# A nanobody interface on DNA protection during starvation protein 2

A helical phenylalanine, surrounded by both framework and loop residues of the nanobody, was the most distinctive feature of the site studied on DNA protection during starvation protein 2 from the Terrabacteria group. Beside it on the target lay a second phenylalanine, a glutamine and a loop bearing a lysine. All structures and binding effects described here were predicted by computation, and none was measured experimentally.

Target sequence: MPAHEMQGSSHMRCGASSRRKGTIMLNEKLNVLLADWAVAHRKLQNLHWYVKGHAFFQAHVKLEEFYDEANEAVDSVAELILMNGGKPLASMKEYLDASNVVERESDFISVNDAMTQAKADYELILADVKAVKDAADEEGNALVSAAMDDHIAQLSKHLWMLGQSER

Starting nanobody sequence: EVQLVESGGGLVQPGGSLRLSCAASGRGFSDLELGWFRQAPGKGRELVASIGPDPSDTYYPDSVEGRFTISRDNAKRMVYLQMNSLRAEDTAVYYCAAAVDEEDRLPTIYWGQGTQVTVSS

In silico complex, binder last:
Amino acid sequence: MPAHEMQGSSHMRCGASSRRKGTIMLNEKLNVLLADWAVAHRKLQNLHWYVKGHAFFQAHVKLEEFYDEANEAVDSVAELILMNGGKPLASMKEYLDASNVVERESDFISVNDAMTQAKADYELILADVKAVKDAADEEGNALVSAAMDDHIAQLSKHLWMLGQSER
Amino acid sequence: EVQLVESGGGLVQPGGSLRLSCAASGRGFSDLELGWFRQAPGKGRELVASIGPDPSDTYYPDSVEGRFTISRDNAKRMVYLQMNSLRAEDTAVYYCAAAVDEEDRLPTIYWGQGTQVTVSS
């Protein structure tokens, strides 16, 4: 029943509940990040399989590195949720329902278009990571905040490199 | 169809240099993307350099950046890999590769038979 989920947003609560509300909100943001990584993982592998055109060797290998890293990120974020007392989303339907990453069809794609899509998805995921970091910092959750720094560094390097090859 | 034959492998001391050559025959050399891959014992095949139809379009992974240089000679249908400052970790079989990109199908990769490079004192 969606009505119960909205009920909490309009209520005033005493001080102790603000800590638990912050942990619930952090785990909800982590689950969005998890879903985005999970859908991006499948999409990056789709791009790896279907890419054609100029700079094929570099693109083919780089997209493989990307989807392997995305798969590792899925596991890392799910384990953070578990350590933070939450329940990670764990089915394809849940990932698709929660994710803002848009799937693509199973068809050929040029190197330039593939990299443009990877860049856009990484920009979306970087925004998720920053939102999680901000929420973790507000709660004093050093573990989650530190883990997001690793994601920021990795994504920032990829986005910088993808911007250099943009057409 | 593209055929690729590598040469220039051998035994070299750490810090030394080698130049690998790859002769290509068949169609469309000047339009091909070309590359060098390597496979160390117990590992998968790793891209170490690639070069597009425009010779200035080159790529190197971090592991070899600054030490390896790929080049091509379209008139001679040759692709080269200059390897400097060699390390024991560079020991591998090195493969020349060409990608043929045809309409309505995925690119086809053609491989040479490989040439052994061993870096050991």

Residues were numbered sequentially along each chain, without an antibody numbering scheme. In the starting model, the central phenylalanine, target Phe57, lay against binder Glu33, Phe37, Leu47, Ser50, Ala97, Ala99 and Ile109. The binder's CDR2 loop met target Gln58, while CDR3 reached across target Phe56 to Lys52, Tyr50 and Phe108. Each variant was made from, and compared with, the best design at that point, called the current lead.

## The aromatic patch at target Tyr50 and Phe108

After L106F, the binder was predicted to hold the target more tightly than the starting design did. Leu106 in CDR3 had rested against target Tyr50 and Phe108, and the phenylalanine kept the same partners. A broad, flat ring probably suited this aromatic surface better than a branched aliphatic chain. The mutation was carried forward.

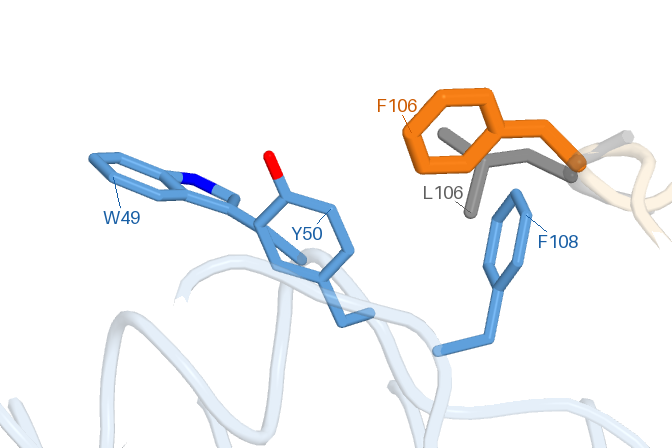
Binder mutation L106F, with the old side chain in gray, the new one in orange, and target Trp49, Tyr50 and Phe108 in blue. Dashes in these pictures mark polar contacts in a single prediction; a bond that most other predictions lack is treated as absent in the text.

## The helical face around target Phe57 and Gln58

Swapping in A97W was expected to leave the nanobody a far weaker binder. Ala97, at the base of CDR3, had placed its methyl group against target Phe57, whereas the tryptophan variant could not be positioned reliably on the target. The likeliest explanation was that the indole took up the room needed by the target's ring.

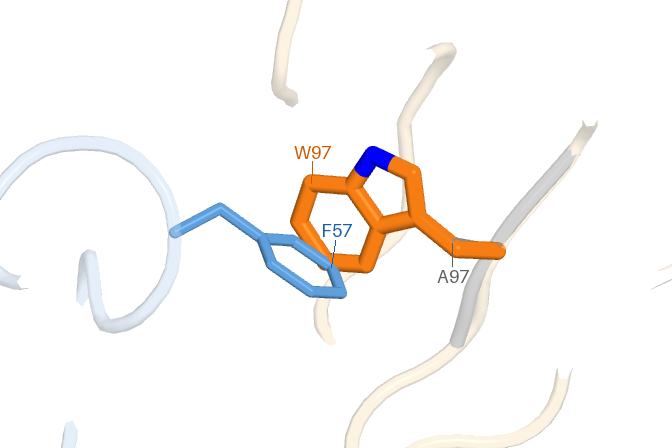
A97W near target Phe57, with the variant laid onto the earlier design's pose.

Variant S50L was predicted to be affinity-lowering. Ser50 in CDR2 had touched target Phe57, and leucine reached Gln58 as well, but binder Leu47 lost contact with target Phe57 and binder Ile109 with target Phe56. Binder Glu33 also moved its hydrogen bond from the backbone of target Ala55 to that of Phe56, and came to lie against both. The added bulk may have disturbed the surrounding fit by more than the new contact repaid.

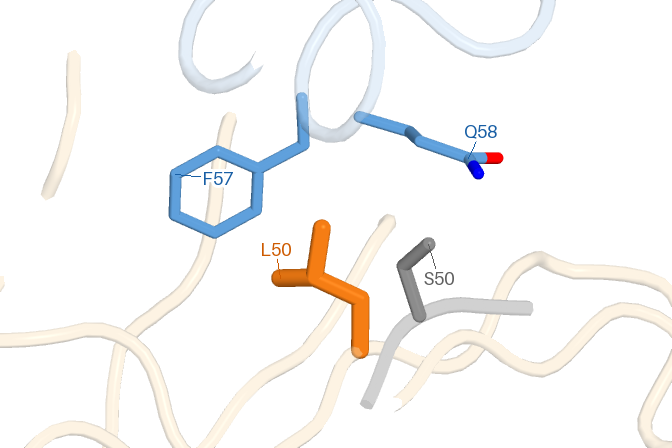
S50L beside target Phe57 and Gln58.

After G28T, Y59N and D104G together, the modelled binder gripped the target more tightly than the current lead did. Tyr59 in CDR2 had simply leaned on target Gln58; asparagine kept that contact and added a hydrogen bond, a natural pairing for amide side chains. Binder position 28 made no steady contact before or after, and position 104 only grazed target Lys52 and Phe108 in either form. Binder Glu33 shifted as it had with S50L, so that shift alone did not signal improvement. The bond to Gln58 was a plausible contributor, but the mutations were not separated, and all three were carried forward.

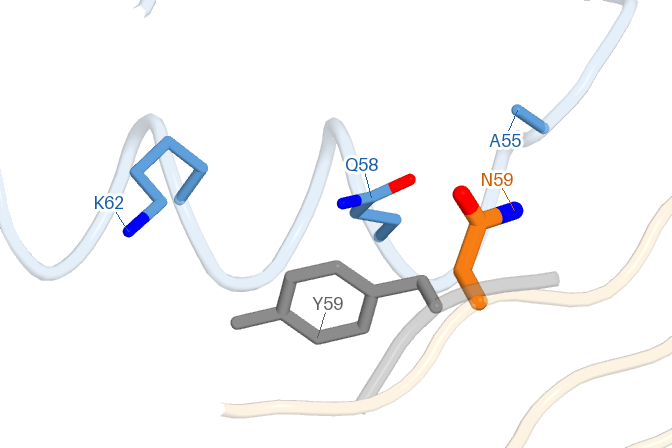
Y59N with target Ala55, Gln58 and Lys62.

Introducing I109Y made the nanobody a much weaker predicted binder. Ile109 in CDR3 had lain against target Phe56 and Phe57, and with tyrosine no dependable model of the complex emerged. Aromatic neighbours evidently did not guarantee a place for another ring, perhaps because this space could not accept a longer, rigid side chain with a polar tip.

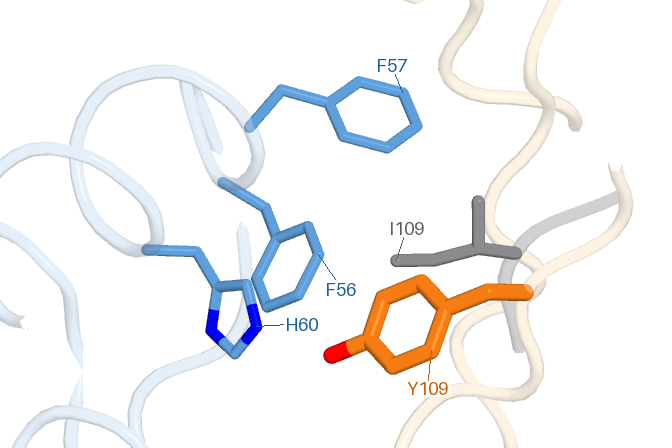
I109Y with target Phe56, Phe57 and His60.

The variant combining G35R, S50T and R105I was computed to be strongly affinity-lowering. In the lead, binder Gly35 had brushed target Phe57, binder Ser50 had packed against it, and the backbone of binder Arg105 had hydrogen-bonded to target Lys52. The variant's placement was too uncertain for new contacts to be read. A long, charged arginine beside the target's ring was a reasonable suspect, although no single mutation could be blamed.

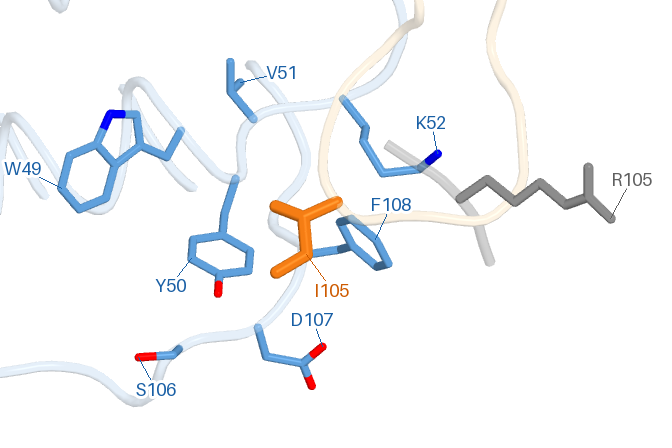
R105I near target Trp49 to Lys52 and Ser106 to Phe108, with the variant laid onto the earlier design's pose.

After N59I, the binder was predicted to hold the target more loosely than the current lead did. Isoleucine touched target Ala55 and Gln58 but could not form asparagine's hydrogen bond, and binder Leu47 lost contact with target Val61. Together with the earlier tyrosine, which had also packed without bonding, this suggested that target Gln58 preferred a well-placed polar partner to more hydrophobic surface.

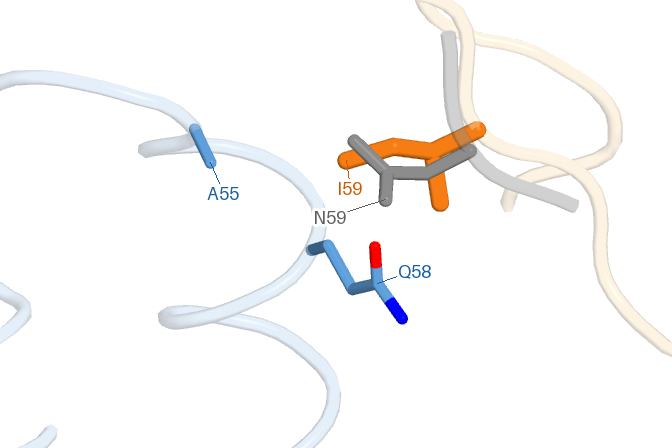
N59I beside target Ala55 and Gln58.

## The target's Lys52 loop and the adjoining phenylalanines

Swapping in D101N was expected to produce a far weaker binder. Asp101 in CDR3 had packed against target Lys52, formed a salt bridge with it and hydrogen-bonded to the backbone of target Gly53. Asparagine retained only the packing. Because the two side chains are nearly the same size, the loss pointed to the charged carboxylate as the important feature.

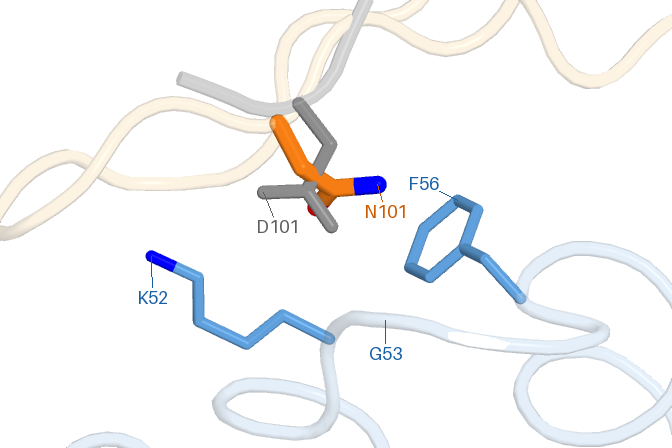
D101N with target Lys52, Gly53 and Phe56.

Variant A97G was predicted to lower affinity sharply. Without the alanine methyl group, binder position 97 scarcely reached target Phe57, and binder Ser50 also lost its contact with that ring. Glycine probably left a cavity and may have loosened the backbone. Read alongside A97W, the result implied a closely fitted space that alanine filled well.

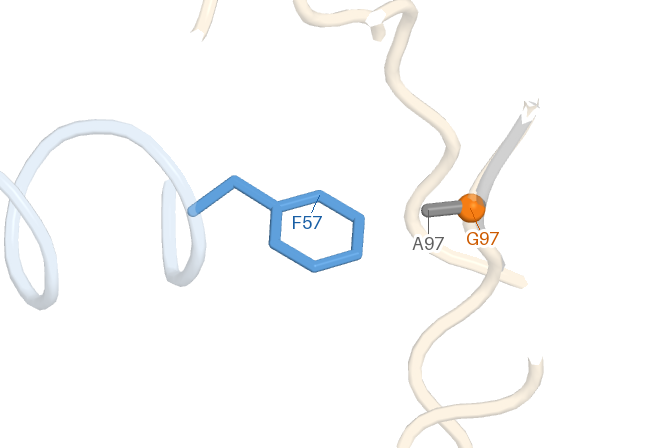
A97G beside target Phe57.

After L34G, D57W and A98S, the modelled binder held on far more loosely than the current lead. Binder Asp57 in CDR2 had touched and hydrogen-bonded to target His54; tryptophan lay against His54 and Ala55 without that bond. Binder positions 34 and 98 remained only marginally in touch with target Phe57, while binder Ser50 lost contact with it. Leu34 would normally point into a nanobody's core, so its removal may have unsettled the binding surface, but the contributions of the three mutations could not be distinguished.

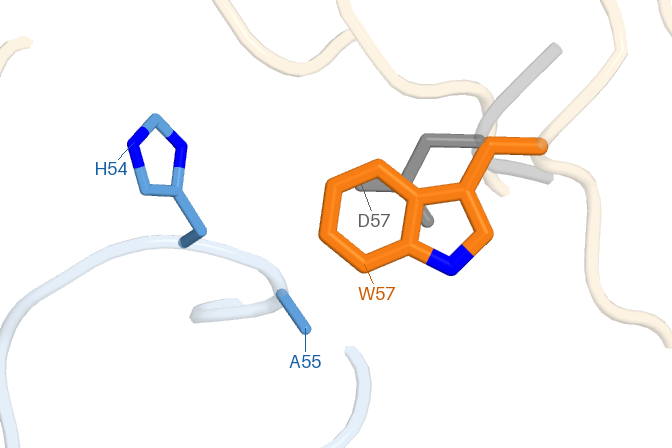
Binder mutation D57W beside target His54 and Ala55.

Introducing N59H, A99M and P107Y together left a weaker predicted binder. His59 preserved the hydrogen bond to target Gln58, and Met99 still met target Phe56 and Phe57. Where binder Pro107 had touched target Lys52 and Phe56, tyrosine also reached Trp49 and Phe108 and bonded to the backbone of target His48 and Trp49. Binder Phe37 gained contact with target Val61. Against these gains, binder Glu33 lost its contact with target Ala55 and its hydrogen bonds to the backbone of Phe56 and Phe57. The larger side chains may jointly have displaced interactions worth more than those they added.

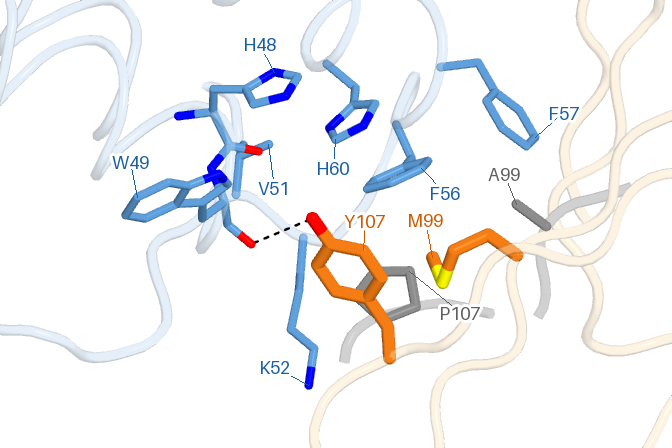
P107Y and A99M with target His48, Trp49, Val51, Lys52, Phe56, Phe57 and His60.

Variant D101T was computed to be severely affinity-lowering. Threonine hardly met target Lys52 and made neither the salt bridge nor the bond to target Gly53. The effect spread along CDR3, where Glu102 and Arg105 lost their backbone hydrogen bonds to the lysine and Pro107 no longer packed against it. The aspartate thus appeared to help hold the lysine and the binder's loop in register.

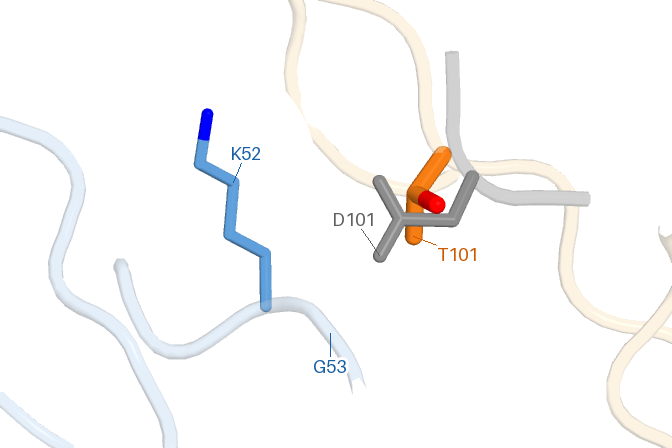
D101T beside target Lys52 and Gly53.

After D101S, the binder's predicted hold was again far looser than that of the current lead. Serine made only glancing contact with target Lys52, the salt bridge and the bond to target Gly53 were absent, and binder Arg105 lost its backbone bond to the lysine. Since an unbranched hydroxyl side chain also fared poorly, the missing carboxylate was the simplest explanation for all three replacements.

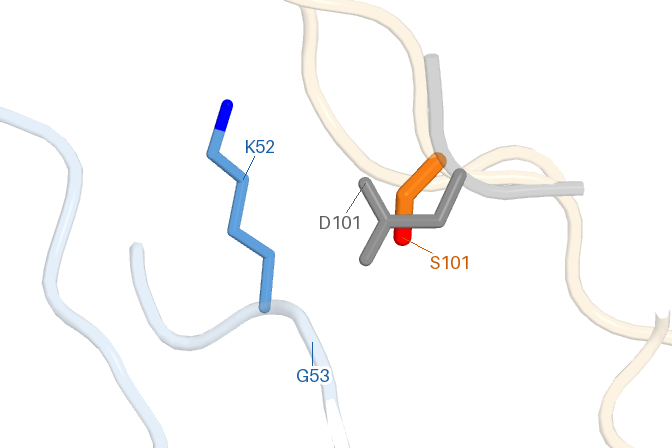
D101S beside target Lys52 and Gly53.

## CDR3 along target Phe56 and Phe57

Swapping in A98V was expected to weaken binding. Alanine and valine alike only skimmed target Phe57, and the one change elsewhere was an added hydrogen bond from binder Glu33 to the backbone of target Ala55. The contacts did not explain this result.

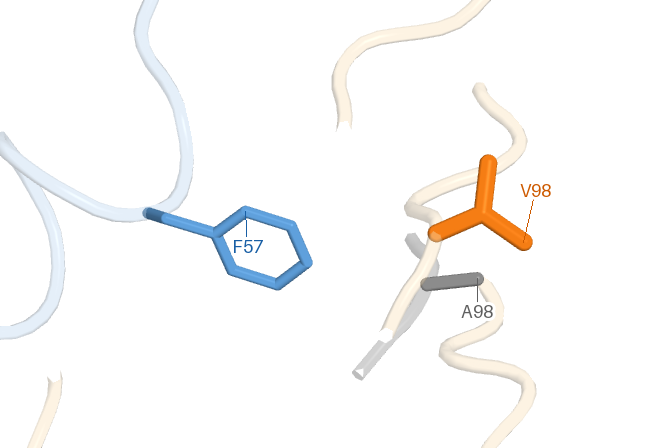
A98V near target Phe57.

Variant P107A was predicted to reduce affinity. Pro107 in CDR3 had spanned target Lys52 and Phe56, whereas alanine reached only Phe56. Binder Glu33 again gained a bond to the backbone of target Ala55. The smaller side chain probably left the hydrocarbon stem of the lysine less well covered, and the loop may also have become more flexible.

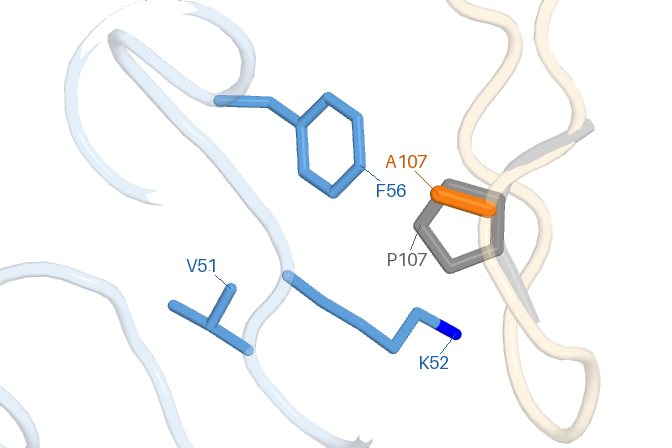
P107A with target Val51, Lys52 and Phe56.

After P107V, the binder was predicted to hold the target more tightly than the current lead did. Valine touched target Lys52 and Phe56 just as proline had, so its partners alone did not account for the gain. Its branched side chain may have filled the space more snugly, and the comparison with alanine suggested that moderate nonpolar bulk mattered more than proline's rigid ring. The mutation was retained.

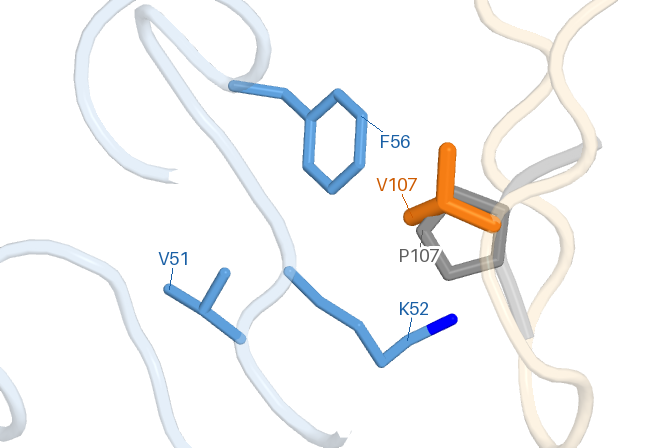
P107V with target Val51, Lys52 and Phe56.

## The interface as a whole

The best design carried G28T, Y59N, D104G, L106F and P107V. Its predicted binding was far better than that of the starting nanobody, and its interface was modelled with confidence.

Final nanobody sequence: EVQLVESGGGLVQPGGSLRLSCAASGRTFSDLELGWFRQAPGKGRELVASIGPDPSDTNYPDSVEGRFTISRDNAKRMVYLQMNSLRAEDTAVYYCAAAVDEEGRFVTIYWGQGTQVTVSS

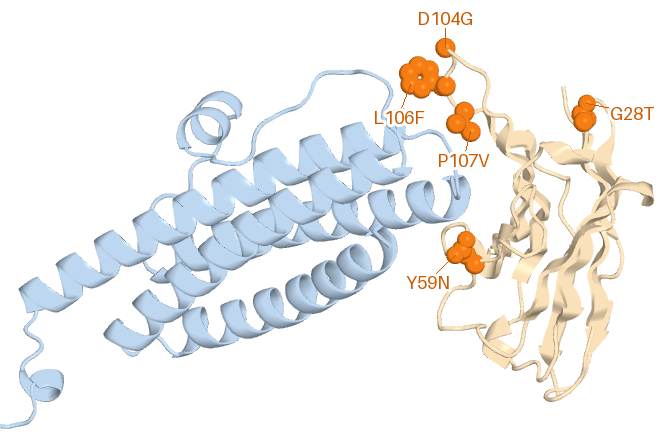
The final complex, with the target in pale blue, the binder in pale orange and the side chains that differ from the start as orange spheres.

The predictions favored a close-fitting pocket for target Phe57, lined by binder Phe37, Leu47, Ser50, Ala97, Ala99 and Ile109, with Glu33 bonding to the target backbone at its rim. Within it, they preferred alanine at position 97, a small serine at 50 and an aliphatic isoleucine at 109. At target Lys52 they favored the negative charge of binder Asp101, supported by backbone bonds from binder residues 102 and 105 and a compact, nonpolar valine at 107. Toward the edges, they preferred an aromatic ring at binder position 106 for target Trp49, Tyr50 and Phe108, and a hydrogen-bonding side chain at 59 for target Gln58. They disfavored crowding or hollowing out the pocket, neutralizing Asp101, replacing Ala98 with valine, shrinking residue 107 to alanine, and giving up established hydrogen bonds for extra packing.